Scientist: The target is a VapC-family toxin from a type II toxin-antitoxin system of an Acidobacteriota bacterium.
Target sequence: MQETLLDTDTISLFLRSQPSVMTEAGNYLKFYQGFTFSIISRFEVLRGLKIKNAQIQIAKFERISSISRVLNLNDAIILRASDIYADLYKHGQIIGDADILIAATALENNLPIITNNEKHFNRISGLQILNWNK
Starting nanobody, numbered straight along its chain: EVQLVESGGGLVQAGGSLRLSCAASGSISSLDMVGWYRQAPGKQRVVVASILGDDITSYSNSVKGRFTISRDNAKNTVYLQMNSLKPEDTAVYYCWLLTPTLRSYWGQGTQVTVSS

A model of the two together, with the target as the first chain:
């Protein structure tokens, strides 16, 4: 099974125990000790949980993060993200900055992305997209 | 290592009810996700219901409104109340615990058979 980068929405569905995501995560975790996700997704999950004061879920997510591959931004990712932005702008297909940074992280690490937001990520050339919520 | 022991399975007529119990050998942390999977003949084992903490619950669409998961922290036990049972609910039901470090523990399973 190939390592995959989990998008923010997939992590959130996992934390809510969405059944199809839990089944697919269980299959994935037979081969990997933890998840792989962007530092941007870590920010997005934490801000959403903190708005709700979801203390149990915050504590759980911090434990998950501590045993997962949390991929930092670097200059190569920033250069890729800026290329993606410029291409999308020229085609009138802009998506949010967080999604662009997450996609650039996946591309620079040669990882497919797991997302429930396929419409946004389908606009990005060369990105392999999977969905655990189907 | 956590050991999980299910009980409460059996044969029931459609429309009936059963209550499954899962006893854990040690304390269940508020950060542990605990729940139930089921495996119908010839199918994959799939999640049915889960609980995190005291009240963060999730249900598969096929059981929502009919099944209720709960926990008794004093007894280290998780329950699945199954109402309005259908023949399609026939499966082996497995108690399951997922730690915050993403380790799974499974019970040995209990058979539920719903006759028409």
């Amino acid at each position: 099974m190939q390592e995959t980068l989990l998008d923010t929405d997939t992590i959130s569905l996992f934390l809510r125990s969405q059944p199809s995501v839990m089944t697919e995560a269980g299959n994935y975790l037979k081969f990997y000790q933890g998840f792989t996700f962007s530092i941007i997704s870590r920010f997005e999950v934490l801000r959403g949980l903190k708005i709700k004061n979801a203390q149990i879920q915050i504590a759980k997510f911090e434990r998950i993060s501590s045993i997962s591959r949390v991929l930092n931004l670097n200059d190569a990712i920033i250069l890729r993200a800026s290329d993606i932005y410029a291409d999308l702008y020229k085609h009138g297909q802009i998506i949010g900055d967080a999604d662009i940074l997450i996609a650039a992280t996946a591309l620079e690490n040669n990882l497919p992305i797991i997302t429930n937001n396929e419409k946004h990520f389908n606009r990005i050339s060369g990105l392999q997209i999977l969905n655990w919520n189907k | 290592e956590v050991q999980l022991v299910e009980s409460g399975g059996g044969l029931v007529q459609a429309g009936g009810s059963l209550r499954l119990s899962c006893a854990a050998s040690g304390s269940i942390s508020s950060l542990d996700m605990v729940g139930w999977y089921r495996q119908a003949p010839g199918k994959q084992r799939v999640v049915v219901a889960s609980i995190l903490g005291d009240d963060i619950t999730s249900y598969s669409n096929s059981v929502k409104g009919r099944f209720t998961i709960s926990r008794d922290n004093a007894k280290n036990t998780v329950y699945l109340q199954m109402n309005s049972l259908k023949p399609e609910d026939t499966a082996v039901y497995y108690c399951w615990l997922l730690t915050p470090t993403l380790r799974s523990y499974w019970g040995q399973g209990t058979q539920v058979t719903v006759s028409s």
Everything said here about structure or binding is computed; none of it has been measured at the bench.

Scientist: The first trial is G53D, in the binder's CDR2. Describe the change in predicted affinity.

Colleague: Predicted affinity falls, and by a lot, so the starting design remains the working design. Gly53 only grazes the target's Ile56. With Asp53 the model finds no placement it can trust, so there are no new contacts to read. A likely reason is that a charged side chain is a poor neighbor for greasy Ile56, where glycine puts nothing in the way.

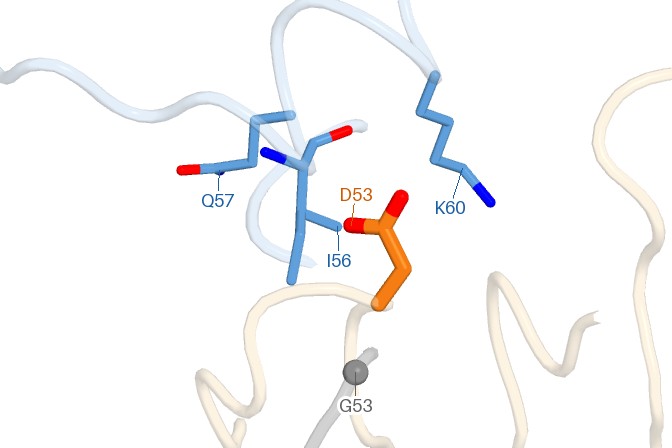
G53D laid onto the earlier design's pose, with the old side chain gray, the new one orange and the target's Ile56, Gln57 and Lys60 blue. Here and below, any dashes link polar atoms that lie close in one sampled model; the discussion ignores those that don't recur across predictions.

Scientist: Next is L98F, in CDR3. Does this variant bind the target less well than the working design?

Colleague: Yes, much less well by prediction, and it is dropped. Leu98 rests against the target's Phe14. Phe98 is still hydrophobic, but its pose can't be relied on. Perhaps the larger, rigid ring fits less easily where leucine sat, though the contacts can't confirm that.

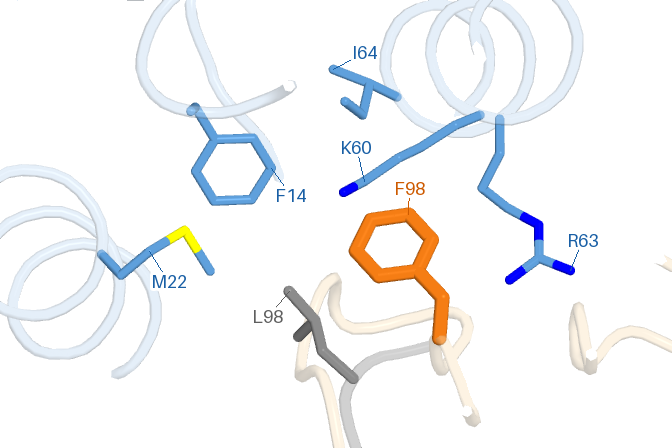
L98F beside the target's Phe14, Met22, Lys60, Arg63 and Ile64.

Scientist: In CDR2 there is I56V, which trims a hydrophobic side chain by one carbon. Is it true that it would leave binding to the target unaffected?

Colleague: No, binding is predicted to improve, and Val56 is carried forward. The contacts don't show why: isoleucine packs against the target's Gln57, and valine does the same. What can be said is that the slightly smaller side chain keeps that contact.

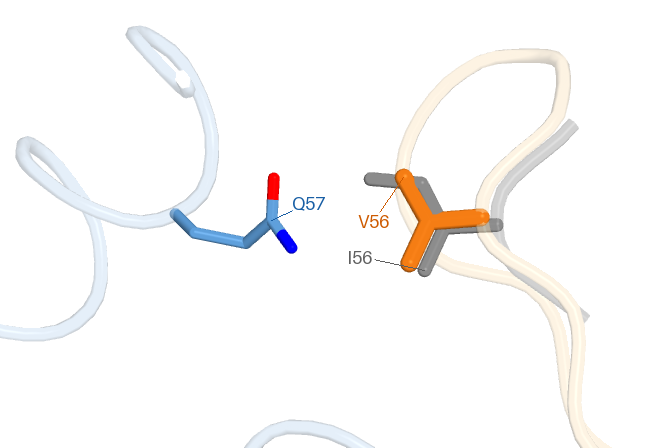
I56V at the target's Gln57.

Scientist: Now M33F, in CDR1. Can you tell me whether it improves or worsens binding to the target?

Colleague: It worsens it sharply, according to the prediction, so Met33 stays. In the working design Met33 lies along the target's Lys60. No dependable pose emerges for Phe33. Both residues are hydrophobic, so greasiness alone doesn't settle it; methionine's flexible chain may adapt here in a way a stiff ring can't.

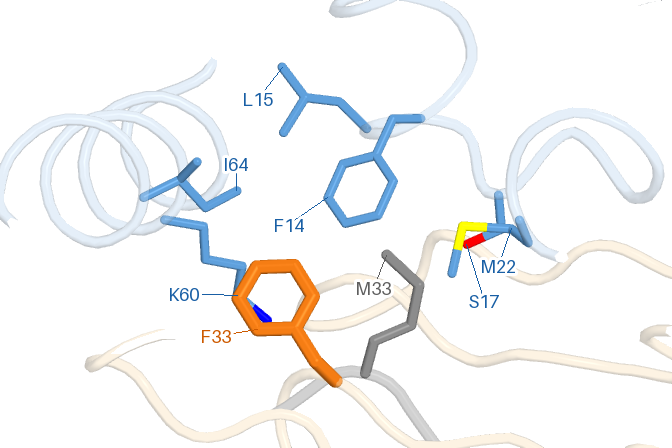
M33F near the target's Phe14, Leu15, Ser17, Met22, Lys60 and Ile64.

Scientist: Back in CDR2, L52Y swaps leucine for a larger aromatic residue with a hydroxyl. Would it strengthen how the binder grips the target?

Colleague: No, the predicted grip weakens greatly, and the working design is unchanged. Leu52 covers the target's Ile56, Gln57 and Lys60. The model can't place Tyr52 with any certainty. The extra bulk is a plausible cause, since leucine already fills this spot with a compact hydrophobic group.

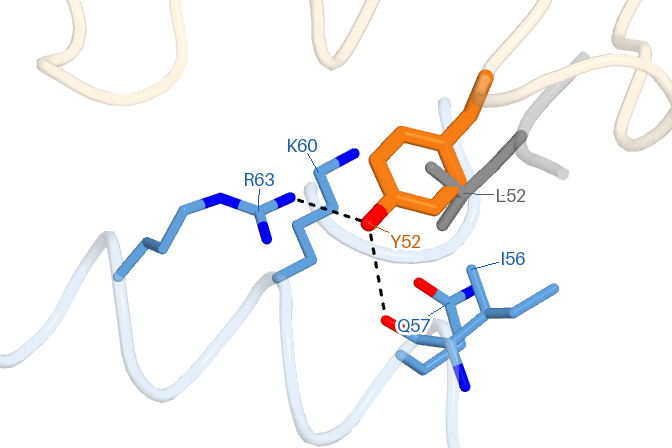
L52Y by the target's Ile56, Gln57, Lys60 and Arg63.

Scientist: The following trial is L102N, late in CDR3. Describe the change in predicted affinity.

Colleague: A large predicted drop, so Leu102 is kept. It sits among the target's Phe14, Leu29, Phe35, Ile64 and Ile67, a strongly hydrophobic group. Asn102 gets no trustworthy pose. The probable reason is polarity: asparagine would bring an amide into greasy surroundings that offer it little.

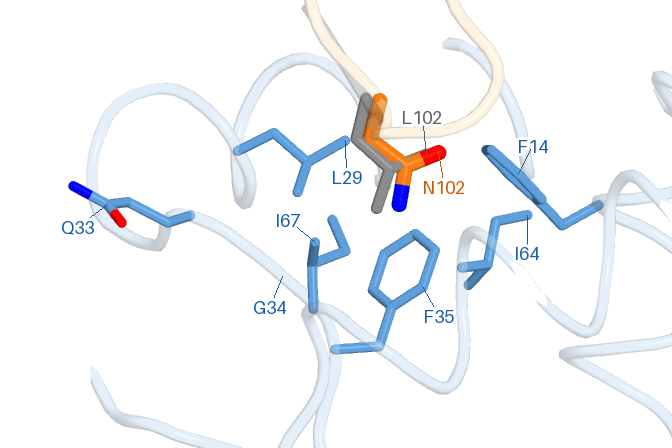
L102N laid onto the earlier design's pose, among the target's Phe14, Leu29, Gln33, Gly34, Phe35, Ile64 and Ile67.

Scientist: This trial makes two replacements together: S58G in CDR2 and P100A in CDR3. Does the double variant bind less well than the working design?

Colleague: No, it is predicted to bind better, and both replacements are carried forward. Ser58 gives up a side-chain hydrogen bond to the backbone of the target's Arg16, and Gly58 makes only slight contact there. Ala100 still packs on Arg63, as Pro100 did. Elsewhere, the binder's Met33 gains the target's Phe14, Leu15 and Met22, while Ser50 loses its hydrogen bond to Ser17 and Leu102 loses Phe14. The fuller burial of Met33 may outweigh those losses, but the trial can't say which replacement helps.

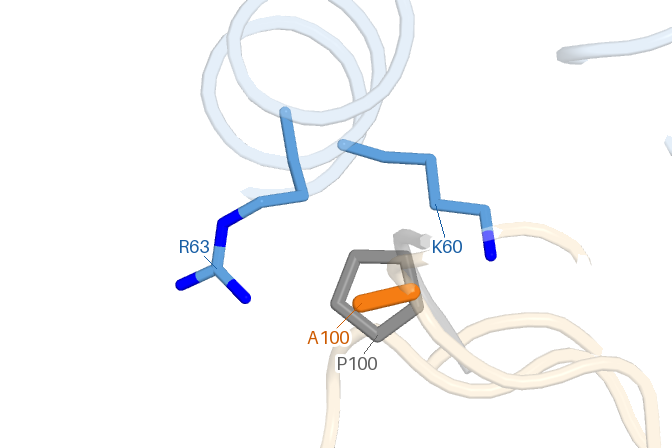
P100A near the target's Lys60 and Arg63.

Scientist: L52H returns to CDR2 with a polar ring. Is it true that binding to the target would be unaffected?

Colleague: No, it is predicted to drop a long way, and Leu52 stays. Here the new contacts are visible. His52 hydrogen-bonds to the target's Ser17 and to the backbone of Leu15, but leucine's packing on Ile56 and Lys60 is gone. Two of the binder's backbone hydrogen bonds also vanish, Val56 to Ser17 and Thr99 to Lys60, while Leu102 picks up Gly34. It seems the new polar contacts don't repay the lost packing and backbone bonds.

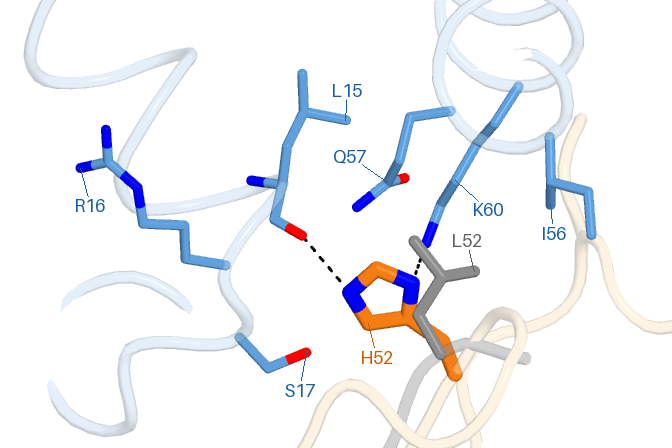
L52H with the target's Leu15, Arg16, Ser17, Ile56, Gln57 and Lys60.

Scientist: Another pair: L52R in CDR2 with L98F in CDR3. Does it improve or worsen binding to the target?

Colleague: It is expected to worsen it severely, so neither is adopted. Leu52 packs on the target's Ile56 and Lys60, and Leu98 on Phe14 and Leu29; no reliable pose replaces either set. Arg52 would put a positive charge near the positive Lys60, a reasonable suspect. L98F also fared badly alone in an earlier background, so the blame can't be divided here.

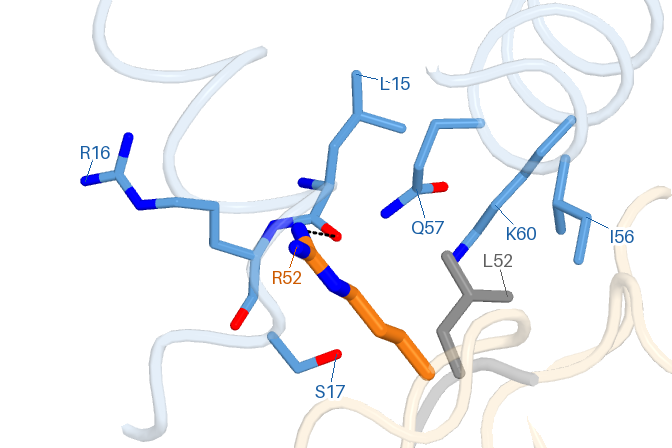
L52R near the target's Leu15, Arg16, Ser17, Ile56, Gln57 and Lys60.

Scientist: L31W puts a much larger aromatic side chain in CDR1. Would it strengthen the binder's grip?

Colleague: No, the modelled grip is far weaker, and the working design stands. Leu31 packs on the target's Ala59 and Lys60, and its backbone hydrogen-bonds to Lys60. For Trp31 the model offers nothing firm. Tryptophan's size may be too much for a place that leucine fills neatly.

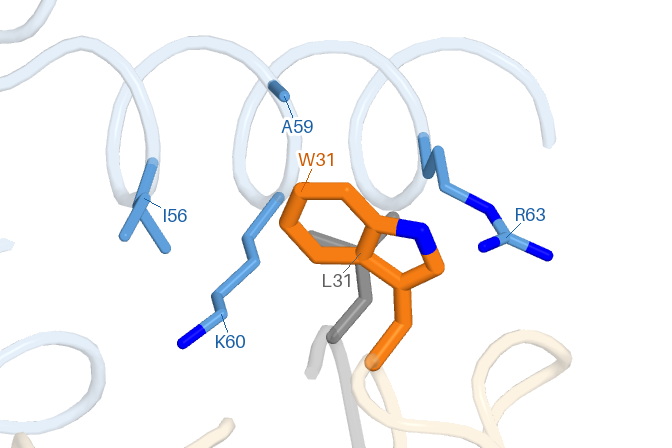
L31W by the target's Ile56, Ala59, Lys60 and Arg63.

Scientist: L52K tests a long, charged chain at position 52. Describe the change in predicted affinity.

Colleague: It falls heavily, and Leu52 is retained. Leucine's packing on the target's Ile56 and Lys60 has no dependable substitute in the model. As with arginine, like charges are the likely trouble: Lys52 would sit close to the target's own Lys60.

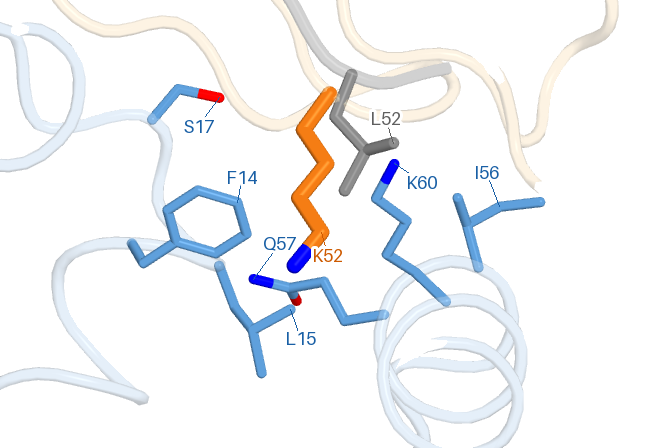
L52K laid onto the earlier design's pose, near the target's Phe14, Leu15, Ser17, Ile56, Gln57 and Lys60.

Scientist: V56N replaces the valine carried forward in CDR2 with a polar residue. Does it bind less well than the working design?

Colleague: Yes, less well by prediction, though the fall isn't among the largest. Val56 stays. It packs on the target's Arg16 and Gln57, and its backbone hydrogen-bonds to Ser17. Asn56 keeps Arg16 and gains a side-chain hydrogen bond to the backbone of Leu15, but loses the other two contacts. Leu98 shifts too, trading its packing on Leu29 for a backbone hydrogen bond to Lys60. The new polar bonds apparently don't make up for what is lost.

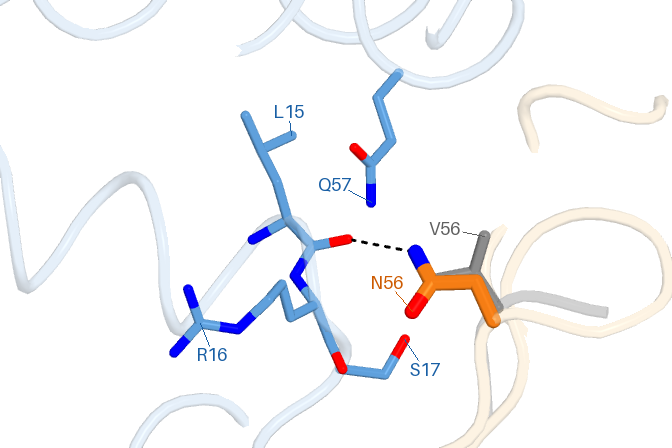
V56N with the target's Leu15, Arg16, Ser17 and Gln57.

Scientist: Two more together: I51Q in CDR2 and L102E in CDR3. Would binding to the target be unaffected?

Colleague: No, a steep drop is predicted, and both are rejected. Ile51 only brushes the target's Ser17, whereas Leu102 packs on Leu29, Phe35, Ile64 and Ile67. Neither new side chain is placed with confidence. A negative charge in that hydrophobic cluster is the more obvious problem, but I51Q isn't tested separately.

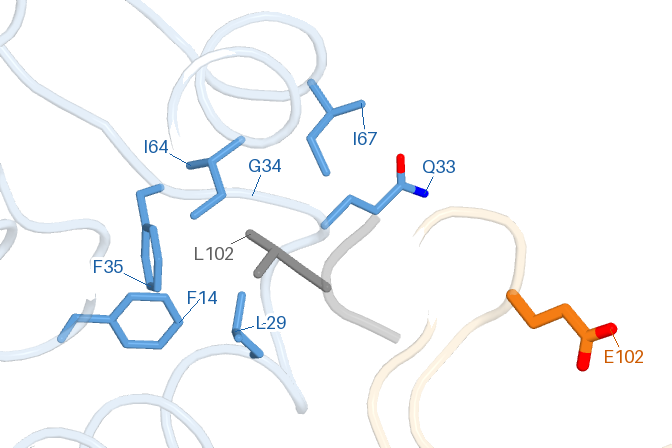
L102E laid onto the earlier design's pose, among the target's Phe14, Leu29, Gln33, Gly34, Phe35, Ile64 and Ile67.

Scientist: L31I in CDR1 keeps the same atoms and only moves the branch. Does it improve or worsen binding?

Colleague: It worsens it markedly in the prediction, so Leu31 remains. Leucine holds the target's Ala59 and Lys60, with its backbone bonded to Lys60, and no settled pose shows what isoleucine would do. Size and greasiness are matched, so the side chain's shape may matter, but the contacts leave this unexplained.

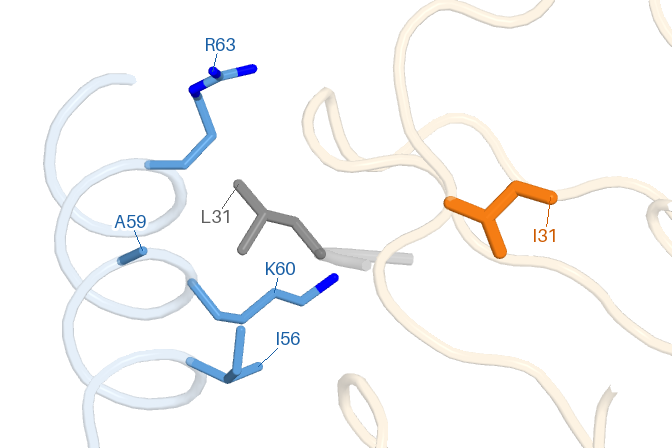
L31I laid onto the earlier design's pose, near the target's Ile56, Ala59, Lys60 and Arg63.

Scientist: Now M33Y in CDR1 together with T101W in CDR3. Would the pair strengthen the grip?

Colleague: No, it is predicted to weaken it badly, and the working design keeps Met33 and Thr101. Met33 now packs on the target's Phe14, Leu15, Met22 and Lys60; Thr101 merely skims Gln33, Arg63 and Ile67. The pose of the pair is unresolved. A rigid ring again replaces flexible methionine, which fits the M33F result, yet Trp101 could be just as responsible.

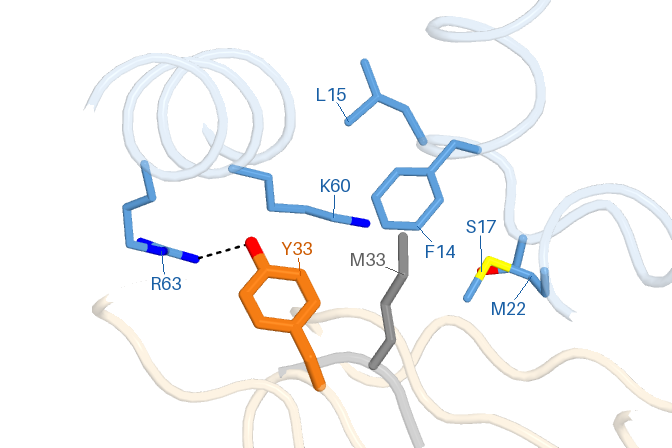
M33Y near the target's Phe14, Leu15, Ser17, Met22, Lys60 and Arg63.

Scientist: G53R in CDR2 is paired with L98M in CDR3. Describe the change in predicted affinity.

Colleague: Another large fall, so neither goes forward. Gly53 lightly touches the target's Ile56, and Leu98 packs on Phe14 and Leu29. The model gives no firm replacement for either. Arg53 would set a charge beside Ile56, as Asp53 did, so it is a fair suspect; whether L98M does harm by itself stays open.

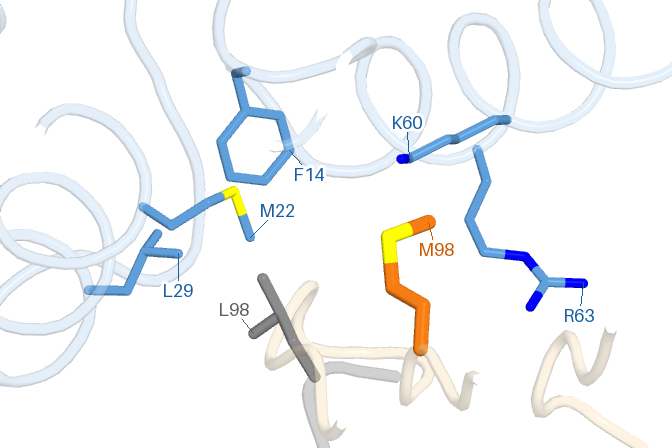
L98M by the target's Phe14, Met22, Leu29, Lys60 and Arg63.

Scientist: S104Q lengthens a polar side chain at the end of CDR3. Does it bind less well than the working design?

Colleague: No, it is predicted to bind better, and Gln104 is carried forward. Ser104 has no steady contact with the target. Gln104 packs on Gly26 and hydrogen-bonds through its side chain to that residue's backbone. The longer side chain probably reaches what serine can't.

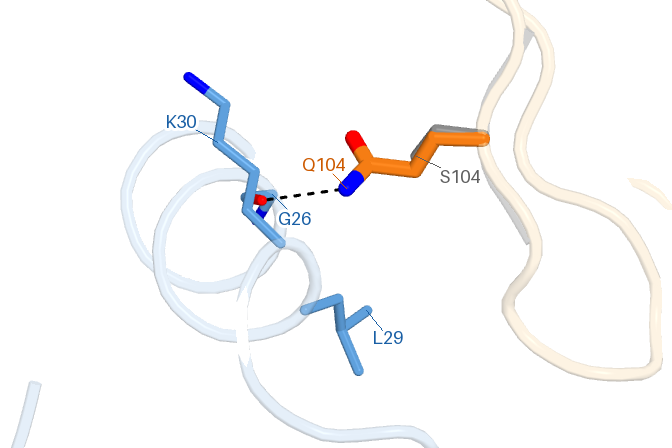
S104Q with the target's Gly26, Leu29 and Lys30.

Scientist: D32E, in CDR1, keeps the negative charge and adds one carbon. Is it true that binding would be unaffected?

Colleague: No, it is predicted to drop, plainly but not drastically, and Asp32 stays. Both side chains touch the target's Lys60 only lightly, and the charge is the same, so the contacts don't account for the loss.

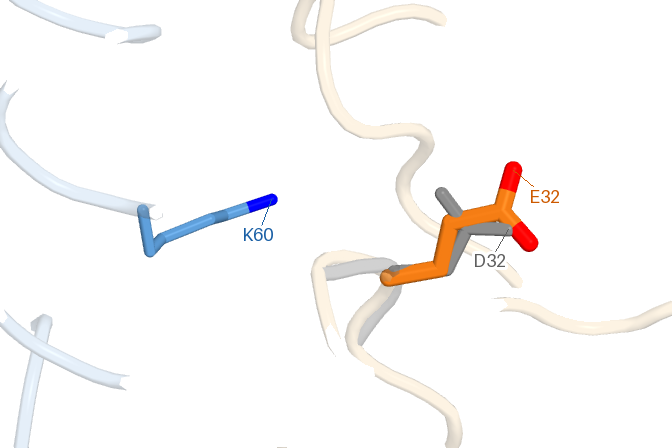
D32E beside the target's Lys60.

Scientist: Which design is the overall best, then?

Colleague: The one carrying I56V, S58G, P100A and S104Q, predicted to bind far better than the start.
Final nanobody: EVQLVESGGGLVQAGGSLRLSCAASGSISSLDMVGWYRQAPGKQRVVVASILGDDVTGYSNSVKGRFTISRDNAKNTVYLQMNSLKPEDTAVYYCWLLTATLRQYWGQGTQVTVSS

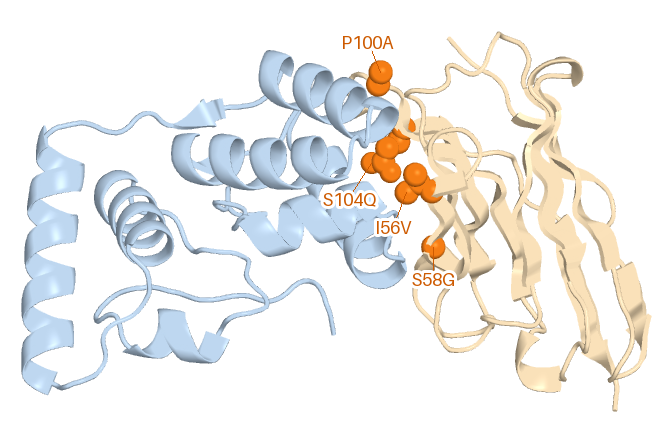
The whole final complex, target pale blue and binder pale orange, with the side chains that differ from the start as orange spheres.

Scientist: What does this target want from a binder?

Colleague: The predictions favor a hydrophobic core with a few well-placed hydrogen bonds. Leu102 belongs among the target's Leu29, Phe35, Ile64 and Ile67; asparagine fails there, and glutamate fails in a pair. Leu52 suits Ile56 and Lys60, and tyrosine, histidine and lysine all lose heavily, as does arginine alongside L98F. Leu31 should stay leucine, since even isoleucine is costly. Met33 serves Phe14, Leu15, Met22 and Lys60 better than phenylalanine, and probably better than tyrosine.

At 98, leucine beats phenylalanine, while methionine is unresolved. Position 56 favors a small hydrophobic residue, valine over isoleucine or asparagine. Keep glycine at 53: aspartate is harmful, and arginine is suspect. Keep aspartate at 32. Gly58 and Ala100 are favored only as a pair. At the edge, a polar side chain long enough to reach Gly26, such as Gln104, is worth having. Above all, avoid trading core packing for polar or charged groups, even ones that form new hydrogen bonds.